User: The target is a rhodanese domain-containing protein from an unclassified Bacteroidota bacterium: MIYDKIITPLQLKKKIANEDELFIIDTRENTSFLKPIDSAIRLPASKIMEKLDTLPKEKPIILYCSHGVDSFFLMNILITEYGYTDVYSLKSGLEGWHKFIEKGAQ

The starting binder is an antibody Fv: VH: QVQLVQSGAEVKKPGASVKVSCKASGYTFTKYLIHWVRQAPGQGLEWMGWIYPRSSFTNFAQIFQGRVTLTRDTSISTAYMDLNRLKSDDTAVYYCARNYFNFGENRKFHMDVWGAGTTVTVSS VL: DIQMTQSPSSLSASVGDRVTITCQASQDIYKYLNWYQQQPGKAPKLLIYDASTLETGVPSRFSGSGSGTDFTFTISSLQPEDIGTYYCQQGYLTYTFGGGTKLEIK

Modelled complex:
Amino acid sequence: MIYDKIITPLQLKKKIANEDELFIIDTRENTSFLKPIDSAIRLPASKIMEKLDTLPKEKPIILYCSHGVDSFFLMNILITEYGYTDVYSLKSGLEGWHKFIEKGAQ
Amino acid sequence: QVQLVQSGAEVKKPGASVKVSCKASGYTFTKYLIHWVRQAPGQGLEWMGWIYPRSSFTNFAQIFQGRVTLTRDTSISTAYMDLNRLKSDDTAVYYCARNYFNFGENRKFHMDVWGAGTTVTVSS
Amino acid sequence: DIQMTQSPSSLSASVGDRVTITCQASQDIYKYLNWYQQQPGKAPKLLIYDASTLETGVPSRFSGSGSGTDFTFTISSLQPEDIGTYYCQQGYLTYTFGGGTKLEIK
């Protein structure tokens, strides 16, 4: 199910810990407000469709944006139109991730 | 100039299905989501789901999953809503509405142009 | 699905009055909140999107504010043509309308 591919910050933390070659993509058009997730590759949502050939086909892909809306739509296009099967969208985006990390640091 | 023209009124019996069409004109059909929203007599607006015409990707309100199918034909800029296993409480006006979608800045998550509605009456 | 609680369900006011309608979301929807007007026998019309942005051609007496879970819609000076039912609508990932506010002129 497509909703099974929306993952929480906790699920992402577990994937980072357990998967050797996780491909994390920051799809934000403007990144000046929040620090990206460590090891994320920046590929803006407006440009990702032009650069599909650069996306790994054999690795889990994690898409995120600020709030999880763009990355949700991108995930669905990749699955439904381009046949990707191991692609995920981060729930609540980068804002949700930072709130999760902040709770863990306290 | 931007228009969403819906198919005509339907009268159905319980257990039947209905297919409502929504023909778009005056804009690039694949750049906008098409929502389906219904309104029972004397009731509020109820979101049913949307379709992204570029890819056919859909999303539905939980209560409609399994009963509603959203499709489109991009060659004639037309979206369709099929509702099956009709019950008397499915009697409503069914609207289509467009929602601009583009990746990146200037997120638009609102329905700016609406069809005039299609009345579906389900009675024995 | 995200529930939207809209208050009041109906109200009656005089021409020139300030009218306030509120909506509360069951979870954080950031600014993904819109306001619609529906006049009797007509399709809904968009008034405000992204919580506070006025749609083109909408009179400036209409305004909106809020973010997160609590949102407010205001008519600064009620006019006779403002009669109808007003709906808030969240559009974060799925879409949910509030129950509506029927506005009548005394």
């Amino acid at each position: 199910m497509i909703y099974d591919k929306i993952i929480t910050p906790l699920q992402l933390k577990k994937k980072i810990a357990n998967e050797d070659e996780l491909f994390i993509i920051d799809t934000r058009e403007n990144t000046s407000f929040l620090k990206p997730i460590d090891s994320a590759i920046r590929l803006p949502a407006s440009k990702i469709m032009e650069k599909l050939d650069t996306l790994p086909k054999e690795k889990p892909i994690i898409l995120y944006c600020s709030h999880g809306v763009d990355s949700f739509f991108l995930m669905n296009i990749l699955i439904t139109e381009y046949g990707y099967t191991d692609v995920y969208s981060l729930k609540s985006g980068l804002e949700g991730w930072h709130k999760f990390i902040e709770k863990g640091a306290q | 100039q931007v228009q969403l023209v819906q198919s005509g009124a339907e009268v159905k019996k319980p257990g039947a299905s209905v297919k409502v069409s929504c023909k778009a004109s005056g804009y690039t059909f694949t750049k906008y989501l098409i929502h389906w929203v219904r309104q029972a007599p004397g009731q509020g607006l109820e979101w049913m789901g949307w379709i992204y015409p570029r890819s056919s990707f859909t999303n539905f309100a939980q209560i409609f999953q399994g009963r509603v199918t959203l499709t489109r034909d991009t060659s004639i800029s037309t979206a369709y809503m099929d509702l099956n296993r009709l019950k008397s409480d499915d009697t409503a006006v069914y609207y289509c509405a467009r929602n601009y979608f583009n990746f990146g800045e200037n997120r638009k998550f609102h329905m700016d142009v609406w069809g005039a509605g299609t009345t579906v009456t389900v009675s024995s | 699905d995200i529930q939207m609680t809209q208050s009041p369900s109906s109200l009656s006011a005089s021409v020139g009055d300030r009218v306030t309608i509120t909506c509360q979301a069951s979870q954080d929807i950031y600014k993904y909140l819109n306001w619609y007007q529906q006049q009797p026998g007509k399709a809904p019309k968009l008034l405000i999107y992204d919580a506070s942005t006025l749609e083109t051609g909408v009179p400036s007496r209409f305004s909106g504010s809020g973010s997160g879970t609590d949102f407010t819609f205001t008519i600064s000076s009620l006019q006779p043509e403002d009669i109808g039912t007003y709906y808030c609508q969240q559009g974060y990932l799925t879409y949910t309308f509030g129950g509506g506010t029927k506005l009548e002129i005394k």

Where do they meet?

Model: On a largely helical surface, where V69, F72, F73 and I77 form a hydrophobic patch with H67, D70 and E81 around it. The structures and binding outcomes here are all computed, and none has been measured. Numbering runs sequentially along each chain. Binder residues are marked heavy or light, and unmarked residues are the target's. Each step is compared with the baseline, the best design so far.

User: The first step pairs heavy F109Y with light K31S. Heavy F109, in CDR-H3, rests on V69, while light K31 has no steady contact. I need a binder at least as good as the baseline. Is this one predicted to clear that bar?

Model: Yes, and to surpass it, so both mutations stay. Heavy Y109 keeps V69 and adds a hydrogen bond to D70, while light S31 remains out of contact. The new hydroxyl is the likely benefit, though the pair is not separated.

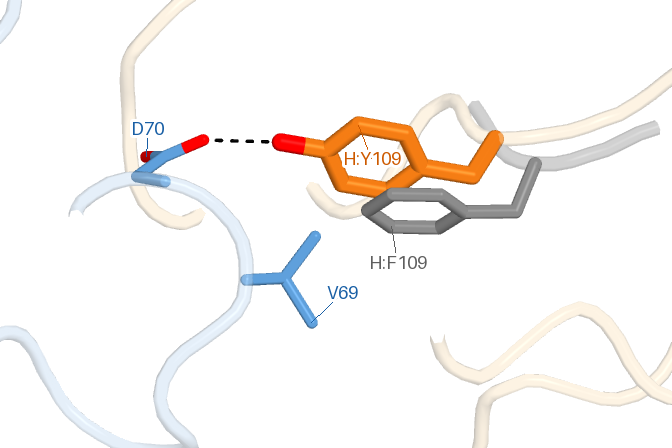
Heavy F109Y beside V69 and D70, with the old side chain gray, the new one orange and target residues blue. In every panel, a dashed line is a polar contact in that particular model; the discussion ignores those that don't recur across predictions.

User: Take heavy F57H with light Y30L and Y92V. Heavy F57 lies against I2, F72 and N76. Both light tyrosines touch H67, and light Y92 also bonds to its backbone and contacts V69. Does predicted recognition improve?

Model: No, it worsens sharply. The binder shifts: heavy H57 meets L52 and Y82, light L30 grazes I6, and light V92 lands on F72. The salt bridge from heavy R54 to E81 is lost. Replacing these large rings together probably removes too much of what locates the binder.

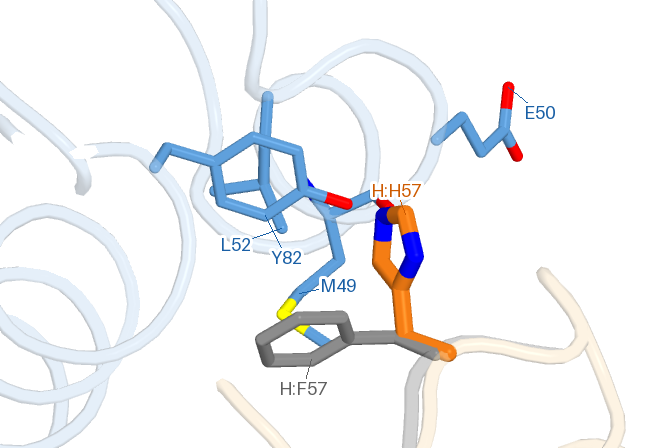
Heavy F57H near M49, E50, L52 and Y82, with the old binder laid onto the new pose.

User: Heavy W50, in CDR-H2, sits against F72 and F73. What is the computed verdict on heavy W50Y?

Model: Beneficial, and it joins the baseline. Heavy Y50 keeps only F73, but heavy F57 now reaches F73 and heavy F101 reaches I77. The smaller ring may let its neighbours settle onto the hydrophobic patch.

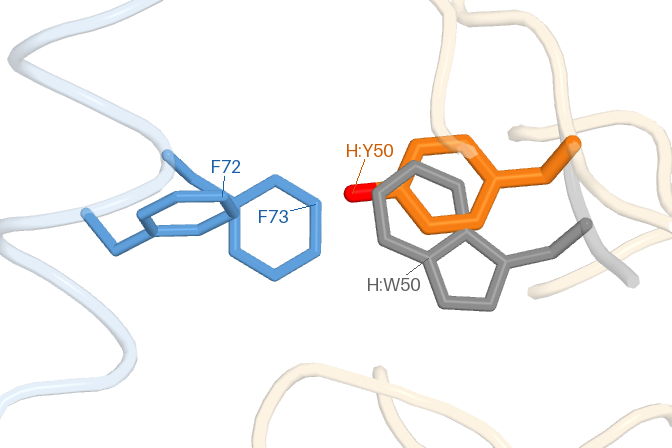
Heavy W50Y beside F72 and F73.

User: Now heavy Y52A, R54K and E105P. Heavy Y52 touches I77, heavy R54 salt-bridges E81 and hydrogen-bonds Y82, and heavy E105 has no steady partner. Is this expected to clear the bar?

Model: Yes, it beats the baseline in the prediction, and all three carry forward. Heavy A52 touches F73, heavy P105 rests on E29, and heavy K54 lets go of the target. Heavy S56 picks up E81, and heavy F103 forms a backbone hydrogen bond with S46. Proline may help by stiffening CDR-H3 and removing a negative charge near E29, but no mutation can be credited alone.

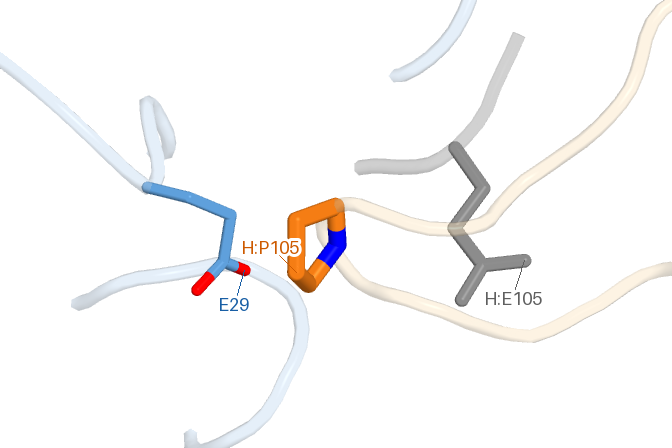
Heavy E105P beside E29.

User: Consider heavy Y50W, K54R and N102K. Heavy Y50 contacts F73, and the other two make no lasting contact. Does modelled recognition improve?

Model: No, it becomes far worse. The pose moves, putting heavy W50 on I2 and F72 and heavy R54 on T80 and E81, with heavy K102 unengaged. Heavy F57 loses F73 and N76, and light D28 ends up near the like-charged E95. The restored tryptophan's bulk may contribute.

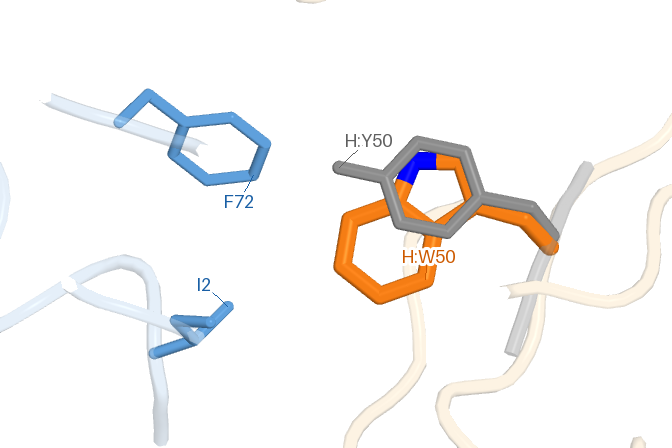
Heavy Y50W near I2 and F72, with the old binder laid onto the new pose.

User: Suppose heavy Y50W and K54R come with light T53K instead. Of the old residues, only heavy Y50 has a steady contact, with F73. Predicted verdict?

Model: Strongly detrimental. Heavy W50 still touches F73, and neither new basic residue finds a partner. Heavy F57 and heavy N59 lose I2, and the backbone bond to S46 disappears. The larger ring may be unsettling nearby contacts.

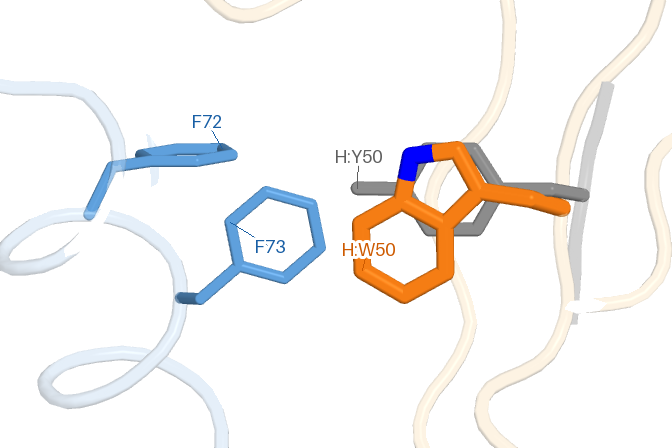
Heavy Y50W beside F72 and F73.

User: Next are heavy F101V and N102K in CDR-H3. Heavy F101 leans on F73, and heavy N102 has no stable contact. Does the prediction reach the baseline?

Model: No, it falls far short. Neither new residue holds the target, heavy F57 slips off F72 and I77, and heavy S56 loses E81. Either mutation could be responsible.

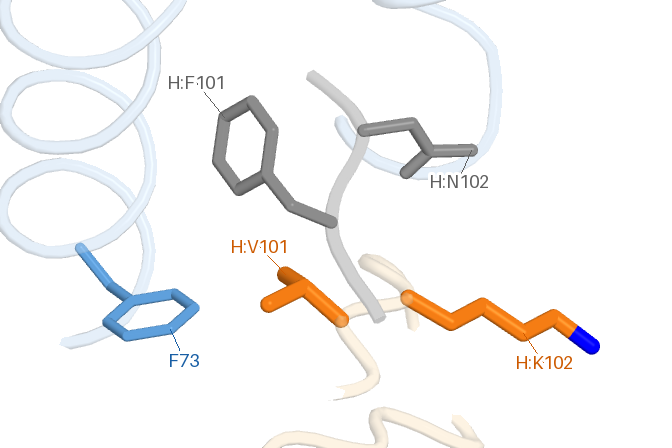
Heavy F101V and N102K near F73, with the old binder laid onto the new pose.

User: What about heavy K31D and K54R with light Y92P? Neither lysine engages the target steadily. Light Y92, in CDR-L3, touches H67 and V69 and bonds to the H67 backbone. Is recognition predicted to improve?

Model: No, it drops steeply. The complex has no reliably predicted arrangement, so there are no trustworthy contacts to explain the loss.

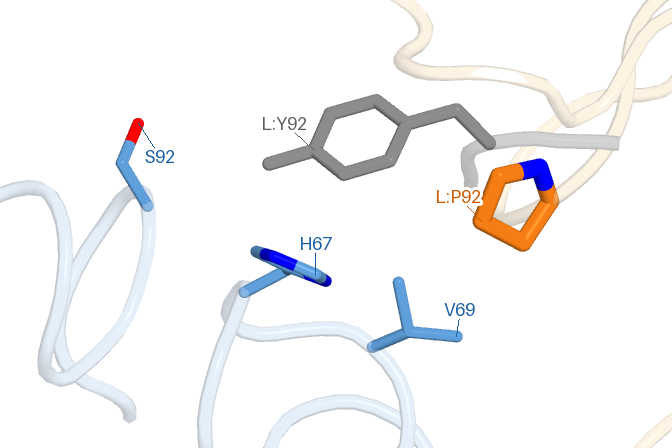
Light Y92P with target residues H67, V69 and S92.

User: This step combines heavy Y50W with light Y92P and T94V. Heavy Y50 touches F73, light Y92 holds H67 and V69, and light T94 only brushes Y3. Computed verdict?

Model: Severely detrimental. Again the binder cannot be placed with confidence, which leaves the cause open.

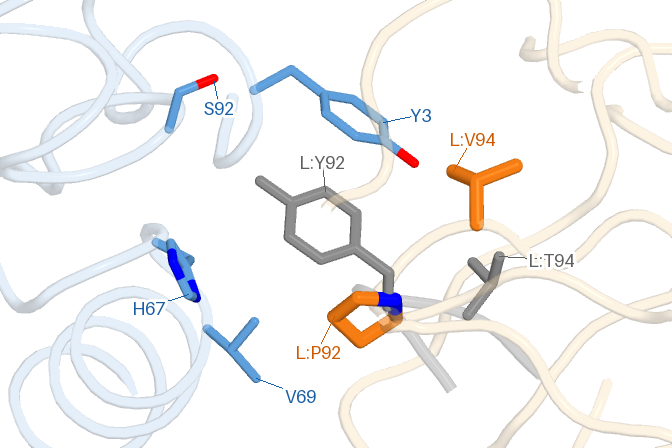
Light Y92P and T94V with target residues Y3, H67, V69 and S92.

User: Try heavy N59Y with light L93V. Heavy N59 touches I2 and hydrogen-bonds Y3, while light L93 covers V69 and F72. Is that expected to match the baseline?

Model: No, it falls short. Light V93 keeps both partners, but heavy Y59 gives up I2 and Y3 for F72, which heavy F57 loses. The new ring seems to take over a neighbour's contact at the cost of a hydrogen bond, although the shorter valine may also matter.

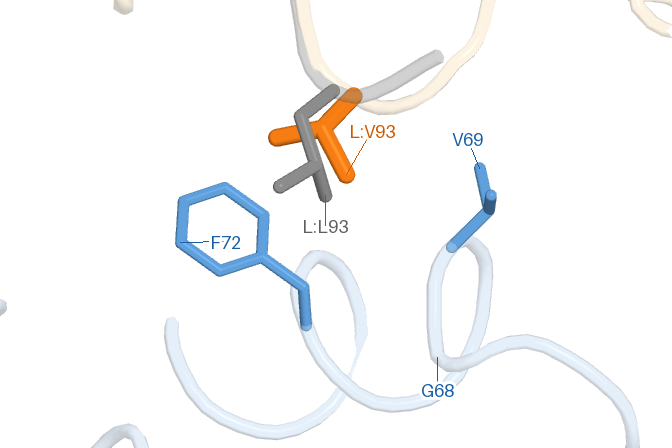
Light L93V beside G68, V69 and F72.

User: Now heavy Y50W and Y109F with light Y92F. These tyrosines contact F73, V69 and D70, and H67 and V69, respectively, with hydrogen bonds to D70 and the H67 backbone. Does predicted recognition improve?

Model: No, it is much worse, and no dependable pose emerges. Phenylalanine cannot make a hydroxyl's hydrogen bonds, but that cost cannot be separated from the tryptophan's effect.

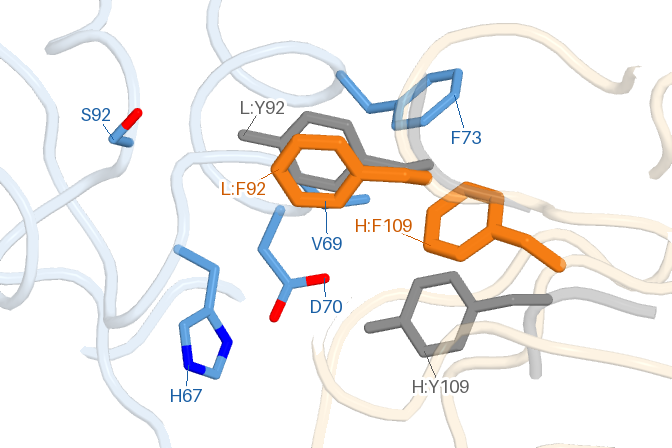
Light Y92F and heavy Y109F with target residues H67, V69, D70, F73 and S92.

User: Heavy N102 has no steady contact with the target. What is the predicted verdict on heavy N102K alone?

Model: Strongly detrimental. The lysine finds no partner either. Heavy F103 gains D70 but loses its backbone bond to S46, and heavy F57 leaves I77. Direct contacts do not explain this, and the asparagine may instead help shape CDR-H3. This mutation could account for the losses in steps 5 and 7.

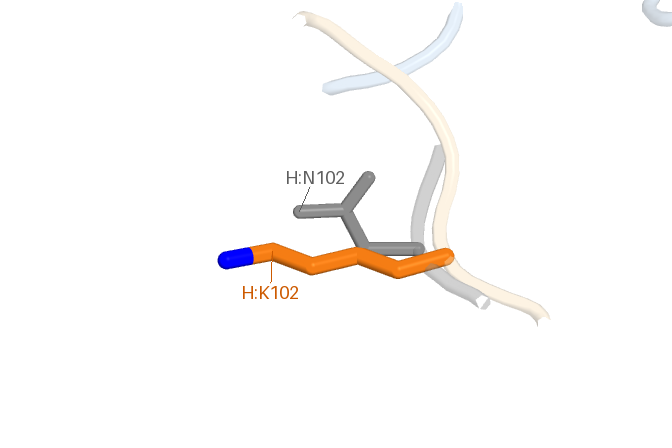
Heavy N102K, with no target residue close enough to be drawn.

User: And heavy Y50W alone, replacing the tyrosine on F73? Is it predicted to clear the bar?

Model: No, it misses by a wide margin. Heavy W50 keeps F73, yet heavy S56 loses E81, heavy F57 loses I77 and heavy N59 loses I2. Mirroring step 3, this suggests the bulkier ring keeps the rest of CDR-H2 from seating well. It also clouds any judgment of the mutations that accompany it in steps 5, 6, 9 and 11.

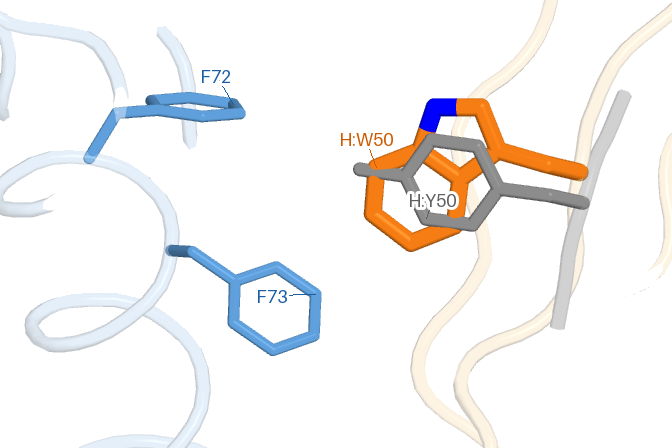
Heavy Y50W on its own, beside F72 and F73.

User: Take heavy K54R and F101V with light Y92P. Heavy K54 lacks a steady partner, heavy F101 touches F73, and light Y92 holds H67 and V69. Does modelled recognition improve?

Model: Yes, it improves, and all three enter the baseline. Heavy R54 grips E81 through a salt bridge and backbone hydrogen bonds. Heavy V101 fits against F73 and I77, and light P92 against V69 and F73. Heavy Y50 trades F73 for a hydrogen bond to N76. The smaller side chains may allow a closer fit around F73 while arginine secures the acidic edge.

Each of these mutations also appears in an earlier losing variant, so context matters. Step 8 differs only in having heavy K31D and lacking heavy F101V, and either difference could be decisive.

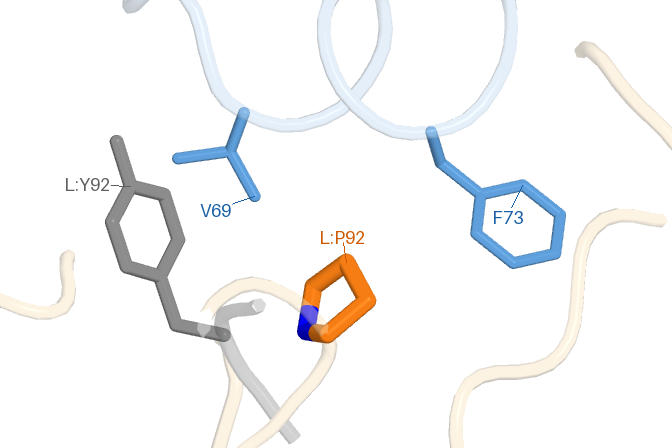
Light Y92P beside V69 and F73, with the old binder laid onto the new pose.

User: Consider heavy P53F and P105E with light Y30H. Heavy P53 rests on E81, heavy P105 on E29, and light Y30 on H67 and V69. Computed verdict?

Model: Very detrimental. Heavy F53 adds I77, but heavy E105 only skims E29 and light H30 loses V69. Heavy L33 also leaves F73, and heavy N59 loses Y3. Removing both prolines may loosen the loops, and glutamate may repel E29.

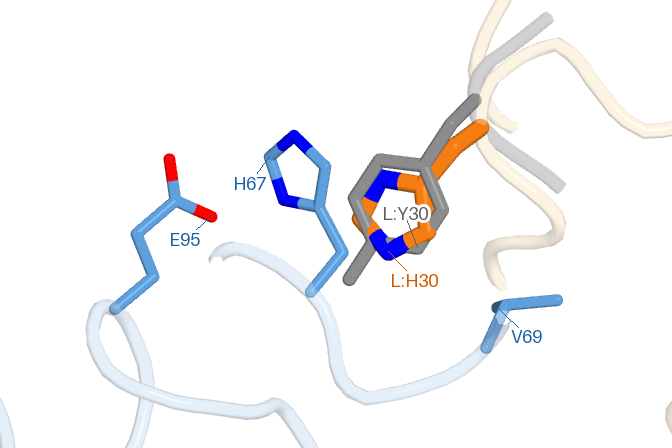
Light Y30H beside H67, V69 and E95.

User: Now heavy Y50S and light Y32G. Heavy Y50 bonds to N76, while light Y32 lies against V69 and D70 and hydrogen-bonds the latter. Is this expected to reach the baseline?

Model: No, it falls well below. The binder slides, with heavy S50 bonding to E81, light G32 scarcely reaching F73, and heavy L33 moving from F73 to E81. Such small residues probably cannot supply the tyrosines' combination of surface and polar reach.

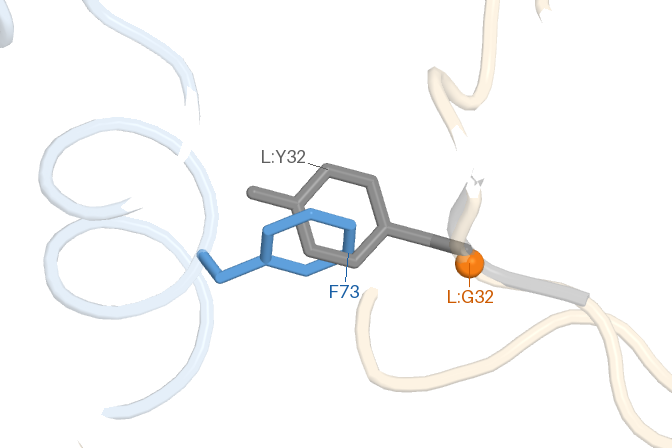
Light Y32G near F73, with the old binder laid onto the new pose.

User: What about heavy P53R, F103V and G104S? Heavy P53 touches E81, heavy F103 nestles among A45, M49, F73, L74 and I77, and heavy G104 grazes E29, A45 and S46. Does predicted recognition improve?

Model: No, it worsens greatly. Heavy R53 salt-bridges E81, but heavy R54 and heavy S55 lose hydrogen bonds there. Heavy S104 presses on E29 and A45, and heavy V103 reaches only D70 and F73. Valine probably underfills the hydrophobic pocket, though the other mutations may share the blame.

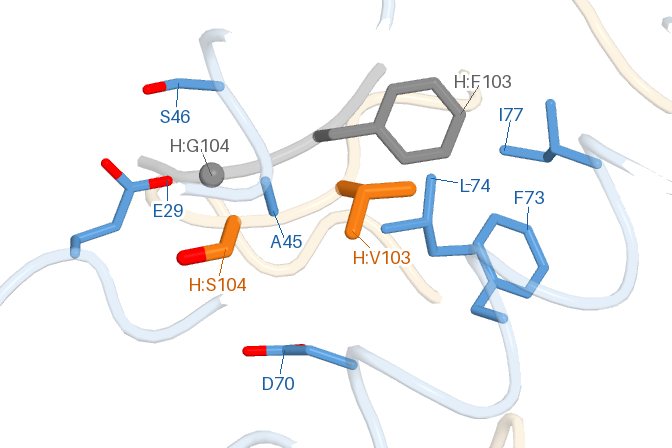
Heavy F103V and G104S among E29, A45, S46, D70, F73, L74 and I77.

User: Which design comes out best overall?

Model: The one from step 14, predicted to be far better than the start and to have a confidently modelled interface: VH: QVQLVQSGAEVKKPGASVKVSCKASGYTFTKYLIHWVRQAPGQGLEWMGYIAPRSSFTNFAQIFQGRVTLTRDTSISTAYMDLNRLKSDDTAVYYCARNYVNFGPNRKYHMDVWGAGTTVTVSS VL: DIQMTQSPSSLSASVGDRVTITCQASQDIYSYLNWYQQQPGKAPKLLIYDASTLETGVPSRFSGSGSGTDFTFTISSLQPEDIGTYYCQQGPLTYTFGGGTKLEIK

It carries heavy W50Y, Y52A, F101V, E105P and F109Y, plus light K31S and Y92P. Heavy R54 is back as it began.

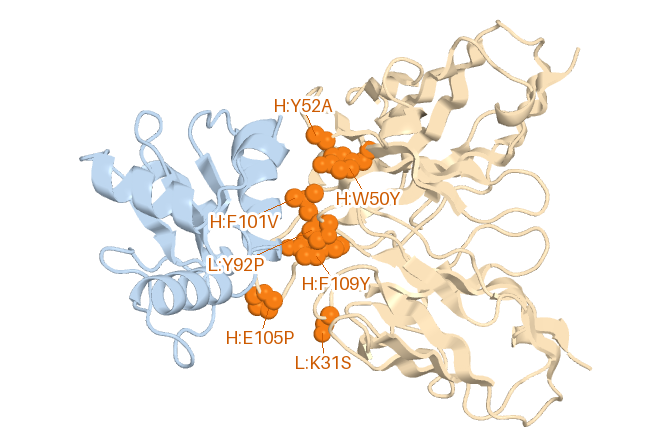
The final complex, with the target pale blue, the binder pale orange and side chains that differ from the start as orange spheres.

User: What does this target want from a binder?

Model: The predictions favor hydrophobic coverage of V69, F72, F73 and I77, with side chains sized to fit together. Heavy F103 supplies a large ring for the pocket by A45, M49 and L74. Compact heavy V101 and light P92 flank F73 alongside heavy L33, while light L93 covers F72 and heavy F57 meets I2 and T80.

Around that core, they favor polar partners: heavy R107, heavy Y109 and light Y32 for D70, heavy R54 and heavy S55 for E81, heavy Y50 for N76, and heavy N59 for Y3. Light Y30 covers H67, and heavy P105 offers E29 an uncharged neighbour.

The clearest things to avoid are heavy Y50W and heavy N102K, each predicted to be very costly alone. Shrinking heavy F103, or heavy Y50 and light Y32 together, also looks unfavorable, though that evidence comes only from combined mutations.